# Designing a minibinder for a YdhG-like protein

The target is a YdhG-like domain-containing protein from Marinifilum.

Target sequence: MDKVEEYIYNCEGEQQEILLQLHNLLLSFPHVVAKFKYKVPFYYRKSWVCYLLANKNGTVELSFTRARELADDFKILDFKDRKMVASVSLSKPCDINNNIVDIIQEALILDDTVPYTKKWFGKDKK

Starting binder: GFDEKRFDKLASEEKLFADLVELRLKHYMDVNGFSPENREKKAKEFMKEAMKEFEEELKLEFGQ

Modelled complex:
């Protein structure tokens, strides 16, 4: 039994529908895979791209692990108290719009073109 | 056992780890409503697993 699928199917109603639509959208891109990490569905191509979180209040968060490095300042992302991660919160399936597709595509372009580094400057010191 | 010094060091050195785990831990604890006598144990188990997952990812998927 796939833990990502189990996570999604343990949710109900519109929350499950949002999760399924985002999951299917993410997997529609070439070479994107889902893994169950940190107790949530994580999505990878070369490295971390994003993850999904089902909130108790029925919303779904789509969270991007390298949000500071995205090329555009997307109005839909919220860092809150976080340094690297920013999220968009989705309340209903129709919230999955072109801005959501665009930010996912930007995150995948980032993953393809800029290696992850823990110091933001890469491993040039090594 | 849970190695608190190792956890704290990783969280201080890796901004992404801190984001992924410290806020996710709060959510995990809030959603599951563990009994008072189990809360510390469950939190430490989460942190130990998350530290291992992150370190493995750095070695296998992003280390070249």

Every structure and every effect on binding described here is a computational prediction, not a measurement.

## 1. Phe62 to Ala

Problem: What happens when Phe62, in the binder's third helix, shrinks to Ala?

Solution: The variant scores level with the parent, the best design so far, which stays in place. Neither side chain holds a steady contact with the target. Elsewhere, binder Glu61 settles against target Tyr116, while binder Glu57 loses its hydrogen bond to target Tyr44.

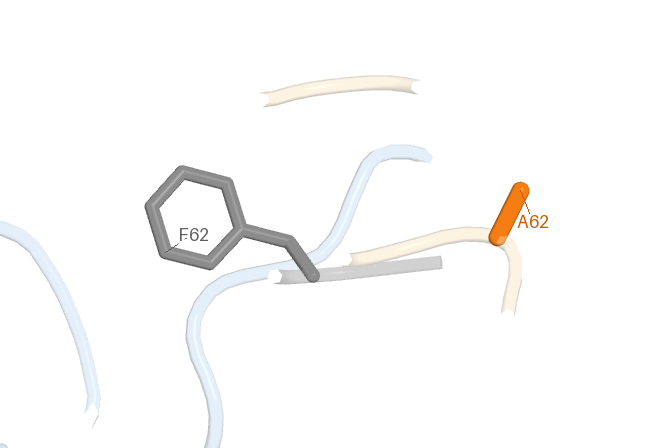
Phe62 to Ala, with the old side chain gray and the new one orange; target residues, otherwise blue, are too distant to be drawn. Each close-up shows one of several predicted models, with close polar atoms joined by dashes; the discussion ignores those that don't recur across predictions.

## 2. Phe62 to Gln

Problem: Does a polar replacement, Phe62 to Gln, make a difference?

Solution: Predicted binding is essentially unchanged, and the parent stays. Gln only grazes target Lys118. Binder Phe46 picks up target Tyr38, and the hydrogen bond from binder Glu57 to target Tyr44 again disappears.

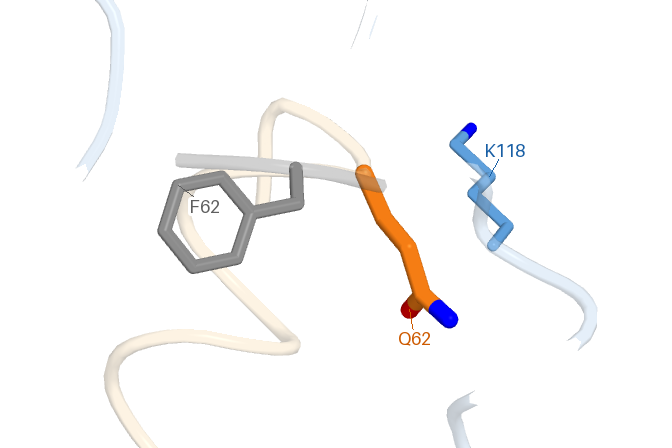
Phe62 to Gln, shown with target Lys118.

## 3. Leu20 to Gln

Problem: How does the binder's second helix respond to Leu20 to Gln?

Solution: The mutation is predicted to be severely damaging and is dropped. Leu20 nestles against target Tyr38, Phe42 and Tyr51, whereas the variant cannot be placed reliably on the target. These aromatic rings probably suit a hydrocarbon side chain much better than an amide that needs hydrogen-bond partners.

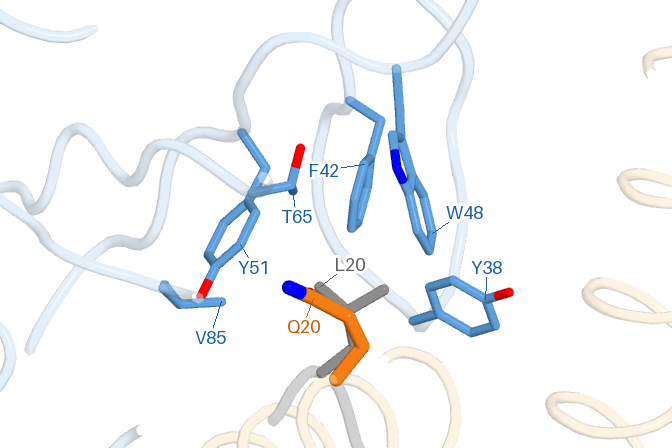
Leu20 to Gln among target residues including Tyr38, Phe42 and Tyr51.

## 4. Glu57 to Leu

Problem: What does Glu57 to Leu do in the binder's third helix?

Solution: This variant scores far below the parent, so Glu stays. Glu57 lies against target Tyr44 and Trp48 and hydrogen-bonds to Tyr44; with Leu, no dependable binding arrangement emerges. Losing the carboxylate is a plausible cause, though the Tyr44 bond alone is an incomplete explanation, since it vanishes harmlessly in steps 1 and 2.

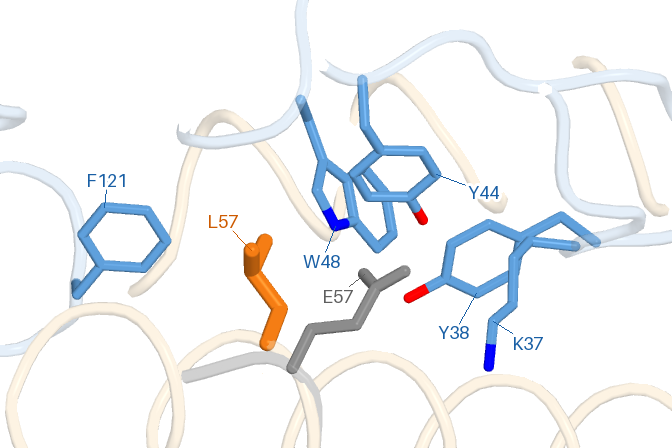
Glu57 to Leu, with target Lys37, Tyr38, Tyr44, Trp48 and Phe121.

## 5. Asp19 to Ile

Problem: What follows from Asp19 to Ile in the binder's second helix?

Solution: Predicted binding is much weaker, and the mutation is discarded. Asp19 rests against target Arg82 and Val85 and hydrogen-bonds to the backbone of the target loop at Lys83, Met84 and Val85. An Ile side chain cannot accept hydrogen bonds, which probably explains why the variant's position on the target becomes uncertain.

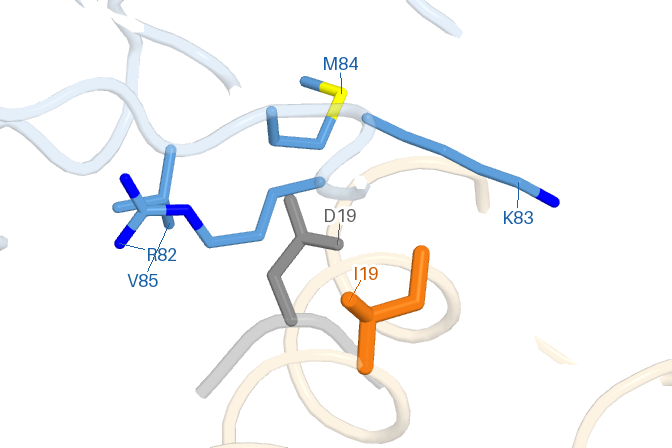
Asp19 to Ile beside target Arg82, Lys83, Met84 and Val85.

## 6. Glu57 to Ile

Problem: How does Glu57 to Ile, which branches close to the backbone, compare with the parent?

Solution: It is far inferior by the score and is not kept. No convincing complex replaces the one in which Glu meets target Tyr44 and Trp48. Since Leu and Ile fare alike, hydrocarbon alone seems insufficient beside these rings, which both carry polar groups.

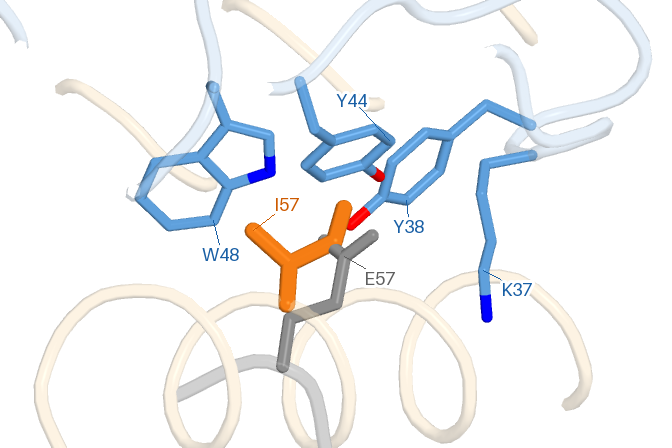
Glu57 to Ile, with target Lys37, Tyr38, Tyr44 and Trp48.

## 7. Leu16 to Met

Problem: What is the effect of Leu16 to Met, early in the binder's second helix?

Solution: The mutation is predicted to be tolerated but offers no advantage, so Leu remains. Met keeps the contacts with target Trp48, Thr65 and Met84 and trades target Tyr116 for Arg66, while binder Phe62 takes up Tyr116. The site apparently accepts either of these similarly sized hydrophobic residues.

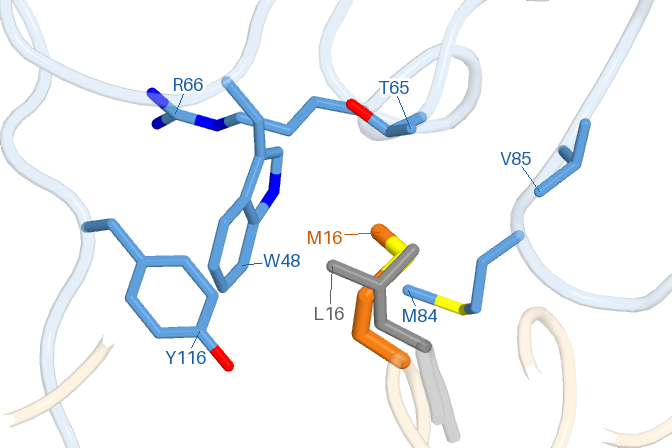
Leu16 to Met among target residues including Trp48, Thr65, Arg66 and Met84.

## 8. Asp30 to Glu

Problem: Does lengthening an acid in the binder's second helix, Asp30 to Glu, matter?

Solution: The two designs score about the same, and the parent stands. Asp30 has no lasting contact with the target, and Glu merely brushes target Lys56, probably too lightly for the opposite charges to count.

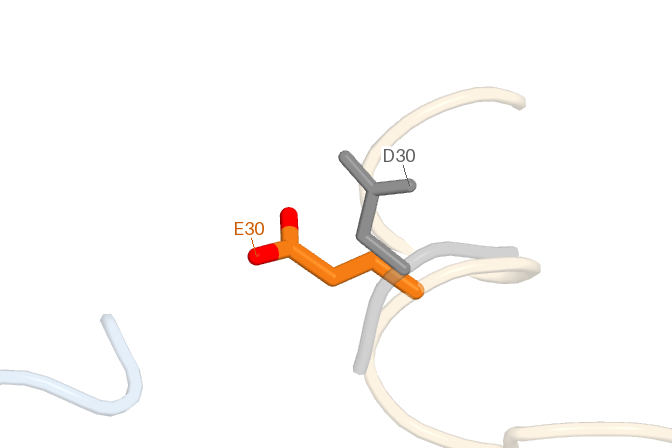
Asp30 to Glu, with no target residue near enough to be drawn.

## 9. Phe62 to Asn

Problem: How does the binder fare with a short amide, Phe62 to Asn?

Solution: Predicted binding holds steady, so the mutation is not carried forward. Asn leans on target Lys118, and binder Glu61 meets target Tyr116. These additions near the binder's end appear to be worth little.

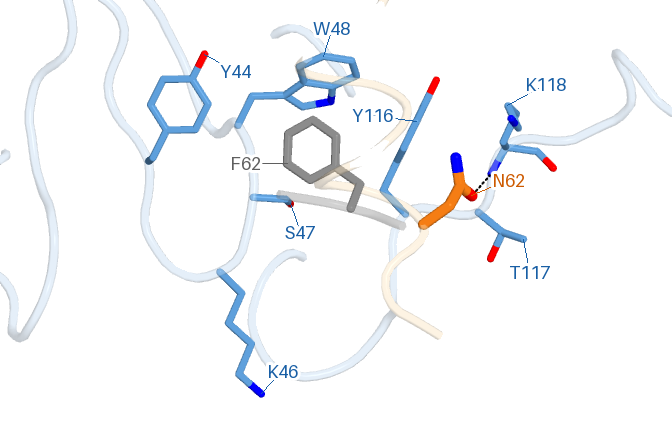
Phe62 to Asn, with target residues including Trp48, Tyr116 and Lys118.

## 10. Phe62 to Tyr

Problem: What comes of adding a hydroxyl with Phe62 to Tyr?

Solution: The variant is comparable by the score, and Phe stays. Tyr lies against target Lys118 and hydrogen-bonds to its backbone, while binder Phe46 gains target Tyr38. A new hydrogen bond need not pay off, perhaps because it only replaces one with water.

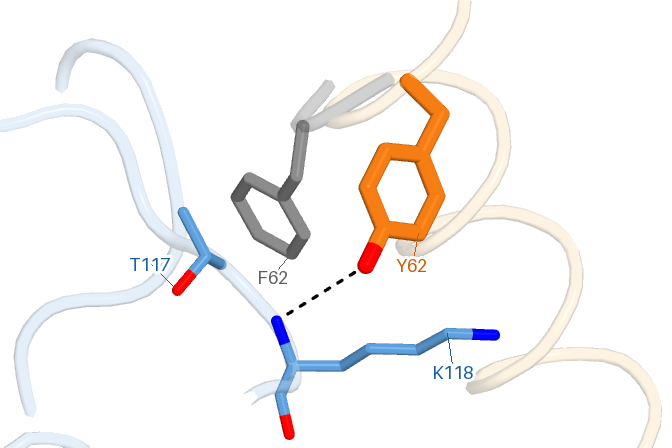
Phe62 to Tyr beside target Thr117 and Lys118.

## 11. Glu61 to Phe

Problem: What does Glu61 to Phe change in the binder's third helix?

Solution: The variant is predicted to bind more tightly and becomes the parent. Glu61 hardly reaches target Lys46, whereas Phe sits against target Ser47 and Trp48. Burying a ring beside the tryptophan is the likely benefit. Contacts also shift in the second helix: binder Leu20 gains target Trp48, Thr65 and Val85 but leaves Tyr38, and binder Leu16 releases target Thr65 and Met84.

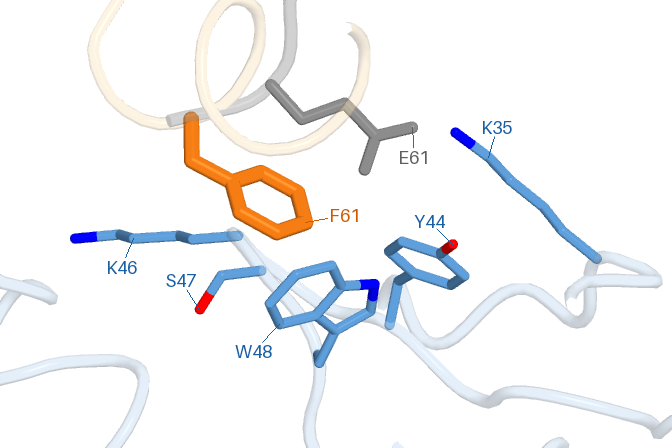
Glu61 to Phe, with target Lys35, Tyr44, Lys46, Ser47 and Trp48.

## 12. Glu57 to Pro

Problem: With Phe61 in the binder, how does Glu57 to Pro perform?

Solution: It is predicted to bind far more weakly and is set aside. In this parent, Glu57 forms a salt bridge with target Lys37 as well as engaging Tyr44 and Trp48. The variant has no trustworthy bound structure. Pro removes the charge and hydrogen bonding, and it may also distort the helix.

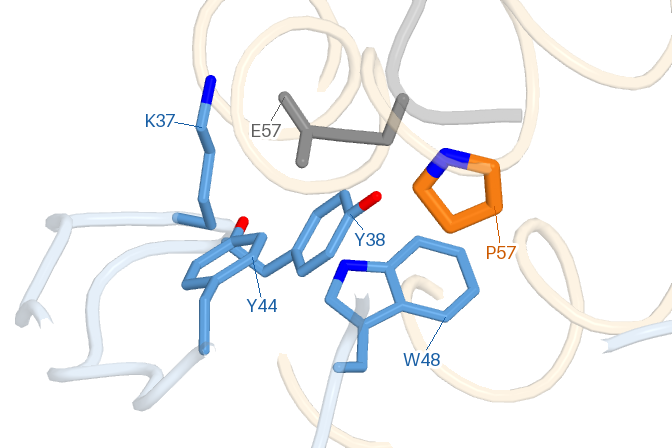
Glu57 to Pro, with target Lys37, Tyr38, Tyr44 and Trp48.

## 13. Glu57 to Tyr

Problem: What about Glu57 to Tyr, which brings a ring and a hydroxyl?

Solution: Predicted binding is much weaker, so Glu is retained. The variant finds no reliable placement on the target. Tyr can form hydrogen bonds, but it is bulky and cannot make the salt bridge to target Lys37. Together, the replacements suggest that this site favors a slender side chain with an acidic tip.

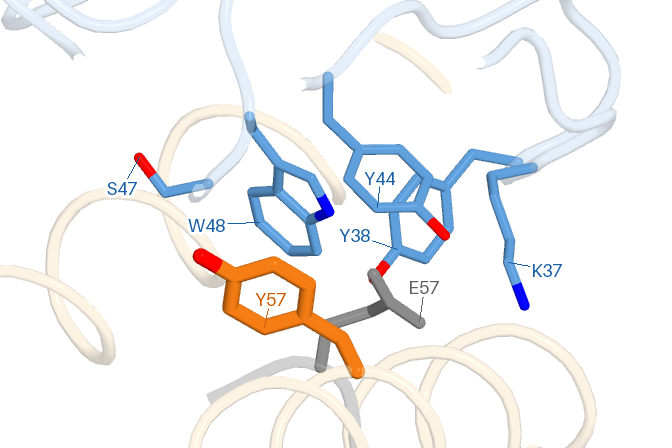
Glu57 to Tyr, with target Lys37, Tyr38, Tyr44, Ser47 and Trp48.

## 14. Lys15 to Pro

Problem: What happens with Lys15 to Pro, at the start of the binder's second helix?

Solution: The mutation is predicted to be advantageous and joins Phe61 in the parent. Pro keeps the contacts with target Lys83 and Met84 and adds Phe121. Next door, binder Glu14 gains a hydrogen bond to target Tyr116 and a salt bridge to Lys118, while binder Leu20 gives up target Trp48, Thr65 and Val85. Pro often fits a helix's first turn and may steady this one; removing a positive charge near target Lys83 could also help.

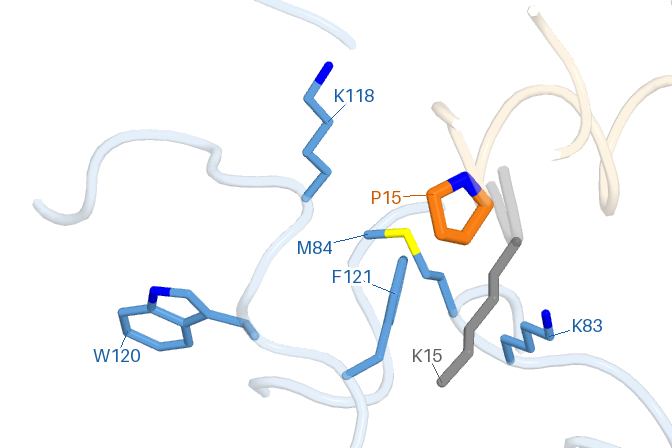
Lys15 to Pro, with target Lys83, Met84, Lys118, Trp120 and Phe121.

## 15. Phe62 to Ile

Problem: How does this parent take Phe62 to Ile?

Solution: The variant scores on a par with it and is not adopted. Phe62 now touches target Trp48 and Tyr116, whereas Ile touches Tyr116 and Lys118. Binder Leu58 gains target Tyr116, but binder Asp19 loses packing against target Lys83, and binder Arg24 and Glu57 lose it against target Tyr38. Even in contact with the target, position 62 seems undemanding.

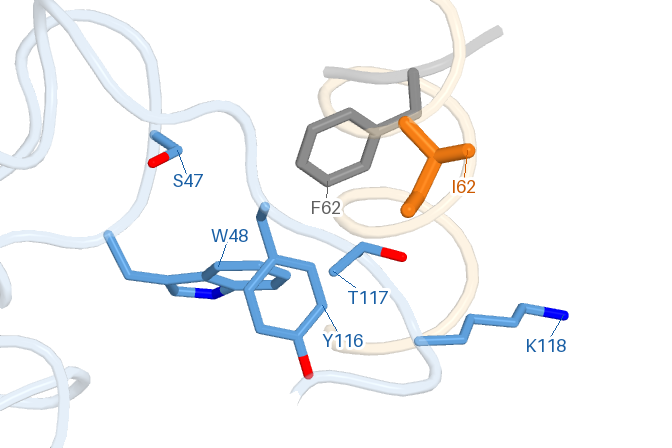
Phe62 to Ile, with target residues including Trp48, Tyr116 and Lys118.

## 16. Arg24 to Asn

Problem: What is the result of Arg24 to Asn, midway along the binder's second helix?

Solution: Predicted binding is much stronger, and this variant becomes the parent. Asn keeps Arg's contacts with target Tyr38, Val40 and Tyr51 but no longer reaches Leu53. Binder Phe46 gains target Tyr38, and a backbone hydrogen bond between binder Asp30 and target Lys56 is lost. These contacts do not explain so large a gain. Possibly a small, neutral residue is easier to bury here than a long, charged one.

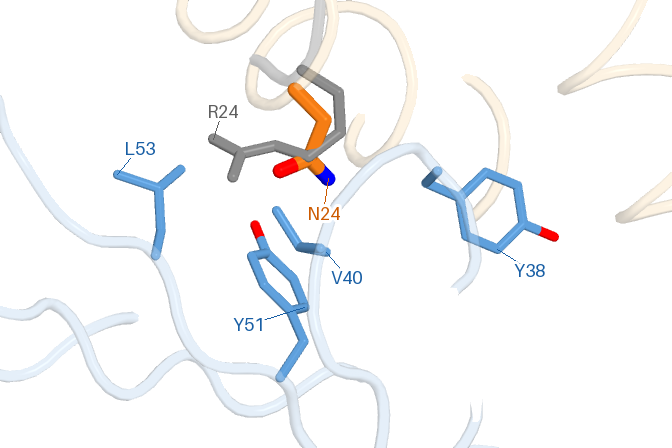
Arg24 to Asn, with target Tyr38, Val40, Tyr51 and Leu53.

## 17. Ala50 to Met

Problem: What does extra bulk from Ala50 to Met do in the binder's third helix?

Solution: The variant scores below the parent, so Ala stays. Both residues lie against target Tyr38, but with Met, binder Leu23, Asn24 and Phe46 lose touch with target Val85, Val40 and Tyr38, respectively. The larger side chain may wedge the surfaces apart.

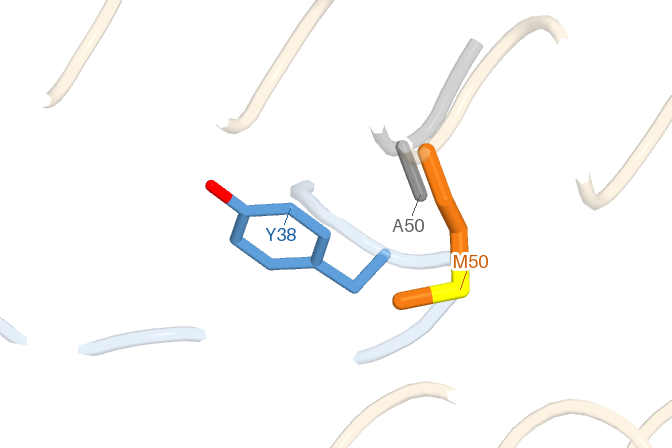
Ala50 to Met beside target Tyr38.

## 18. Asp30 to Asn

Problem: Does removing a binder charge with Asp30 to Asn have an effect?

Solution: The mutation is predicted to be neutral, and the parent is kept. Asp30 only skims target Lys56, while Asn30 forms a backbone hydrogen bond with it. As with Glu in step 8, a small change at this spot seems to carry little weight.

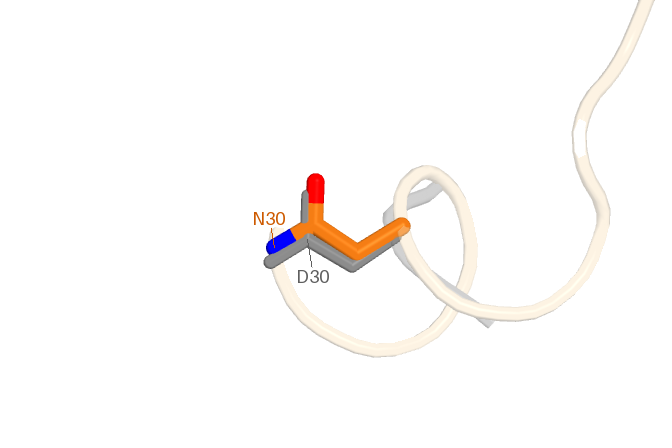
Asp30 to Asn, with no target residue close enough to appear.

## What this target wants from a binder

The best design overall carries Lys15 to Pro, Arg24 to Asn and Glu61 to Phe. It is predicted to bind far more tightly than the starting binder, and its interface is modelled with confidence.

Final binder: GFDEKRFDKLASEEPLFADLVELNLKHYMDVNGFSPENREKKAKEFMKEAMKEFEEELKLFFGQ

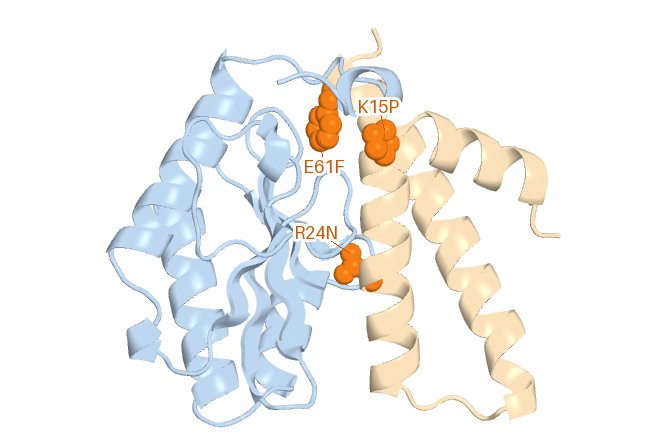
The final complex, with the target pale blue, the binder pale orange and the side chains that differ from the start as orange spheres.

The predictions favor a binder whose second and third helices combine well-placed acids with hydrophobic packing. Binder Asp19 hydrogen-bonds to the target backbone from Lys83 to Val85, and in the final model binder Glu57 hydrogen-bonds to target Tyr38, Tyr44 and Trp48. Binder Leu20 supplies a nonpolar side chain for target Tyr38, Phe42 and Tyr51. Beside target Trp48, Phe scores above Glu at binder position 61, and either Leu or Met serves at position 16.

Compact residues are favored elsewhere in the binder: Pro at position 15 to open the helix, Asn rather than Arg at 24, and Ala at 50 against target Tyr38. Binder positions 30 and 62 are indifferent to the mutations tried, even those that add contacts. The predictions argue against extra bulk at position 50, and most strongly against a polar residue in place of Leu20 or the loss of either acid, Asp19 or Glu57.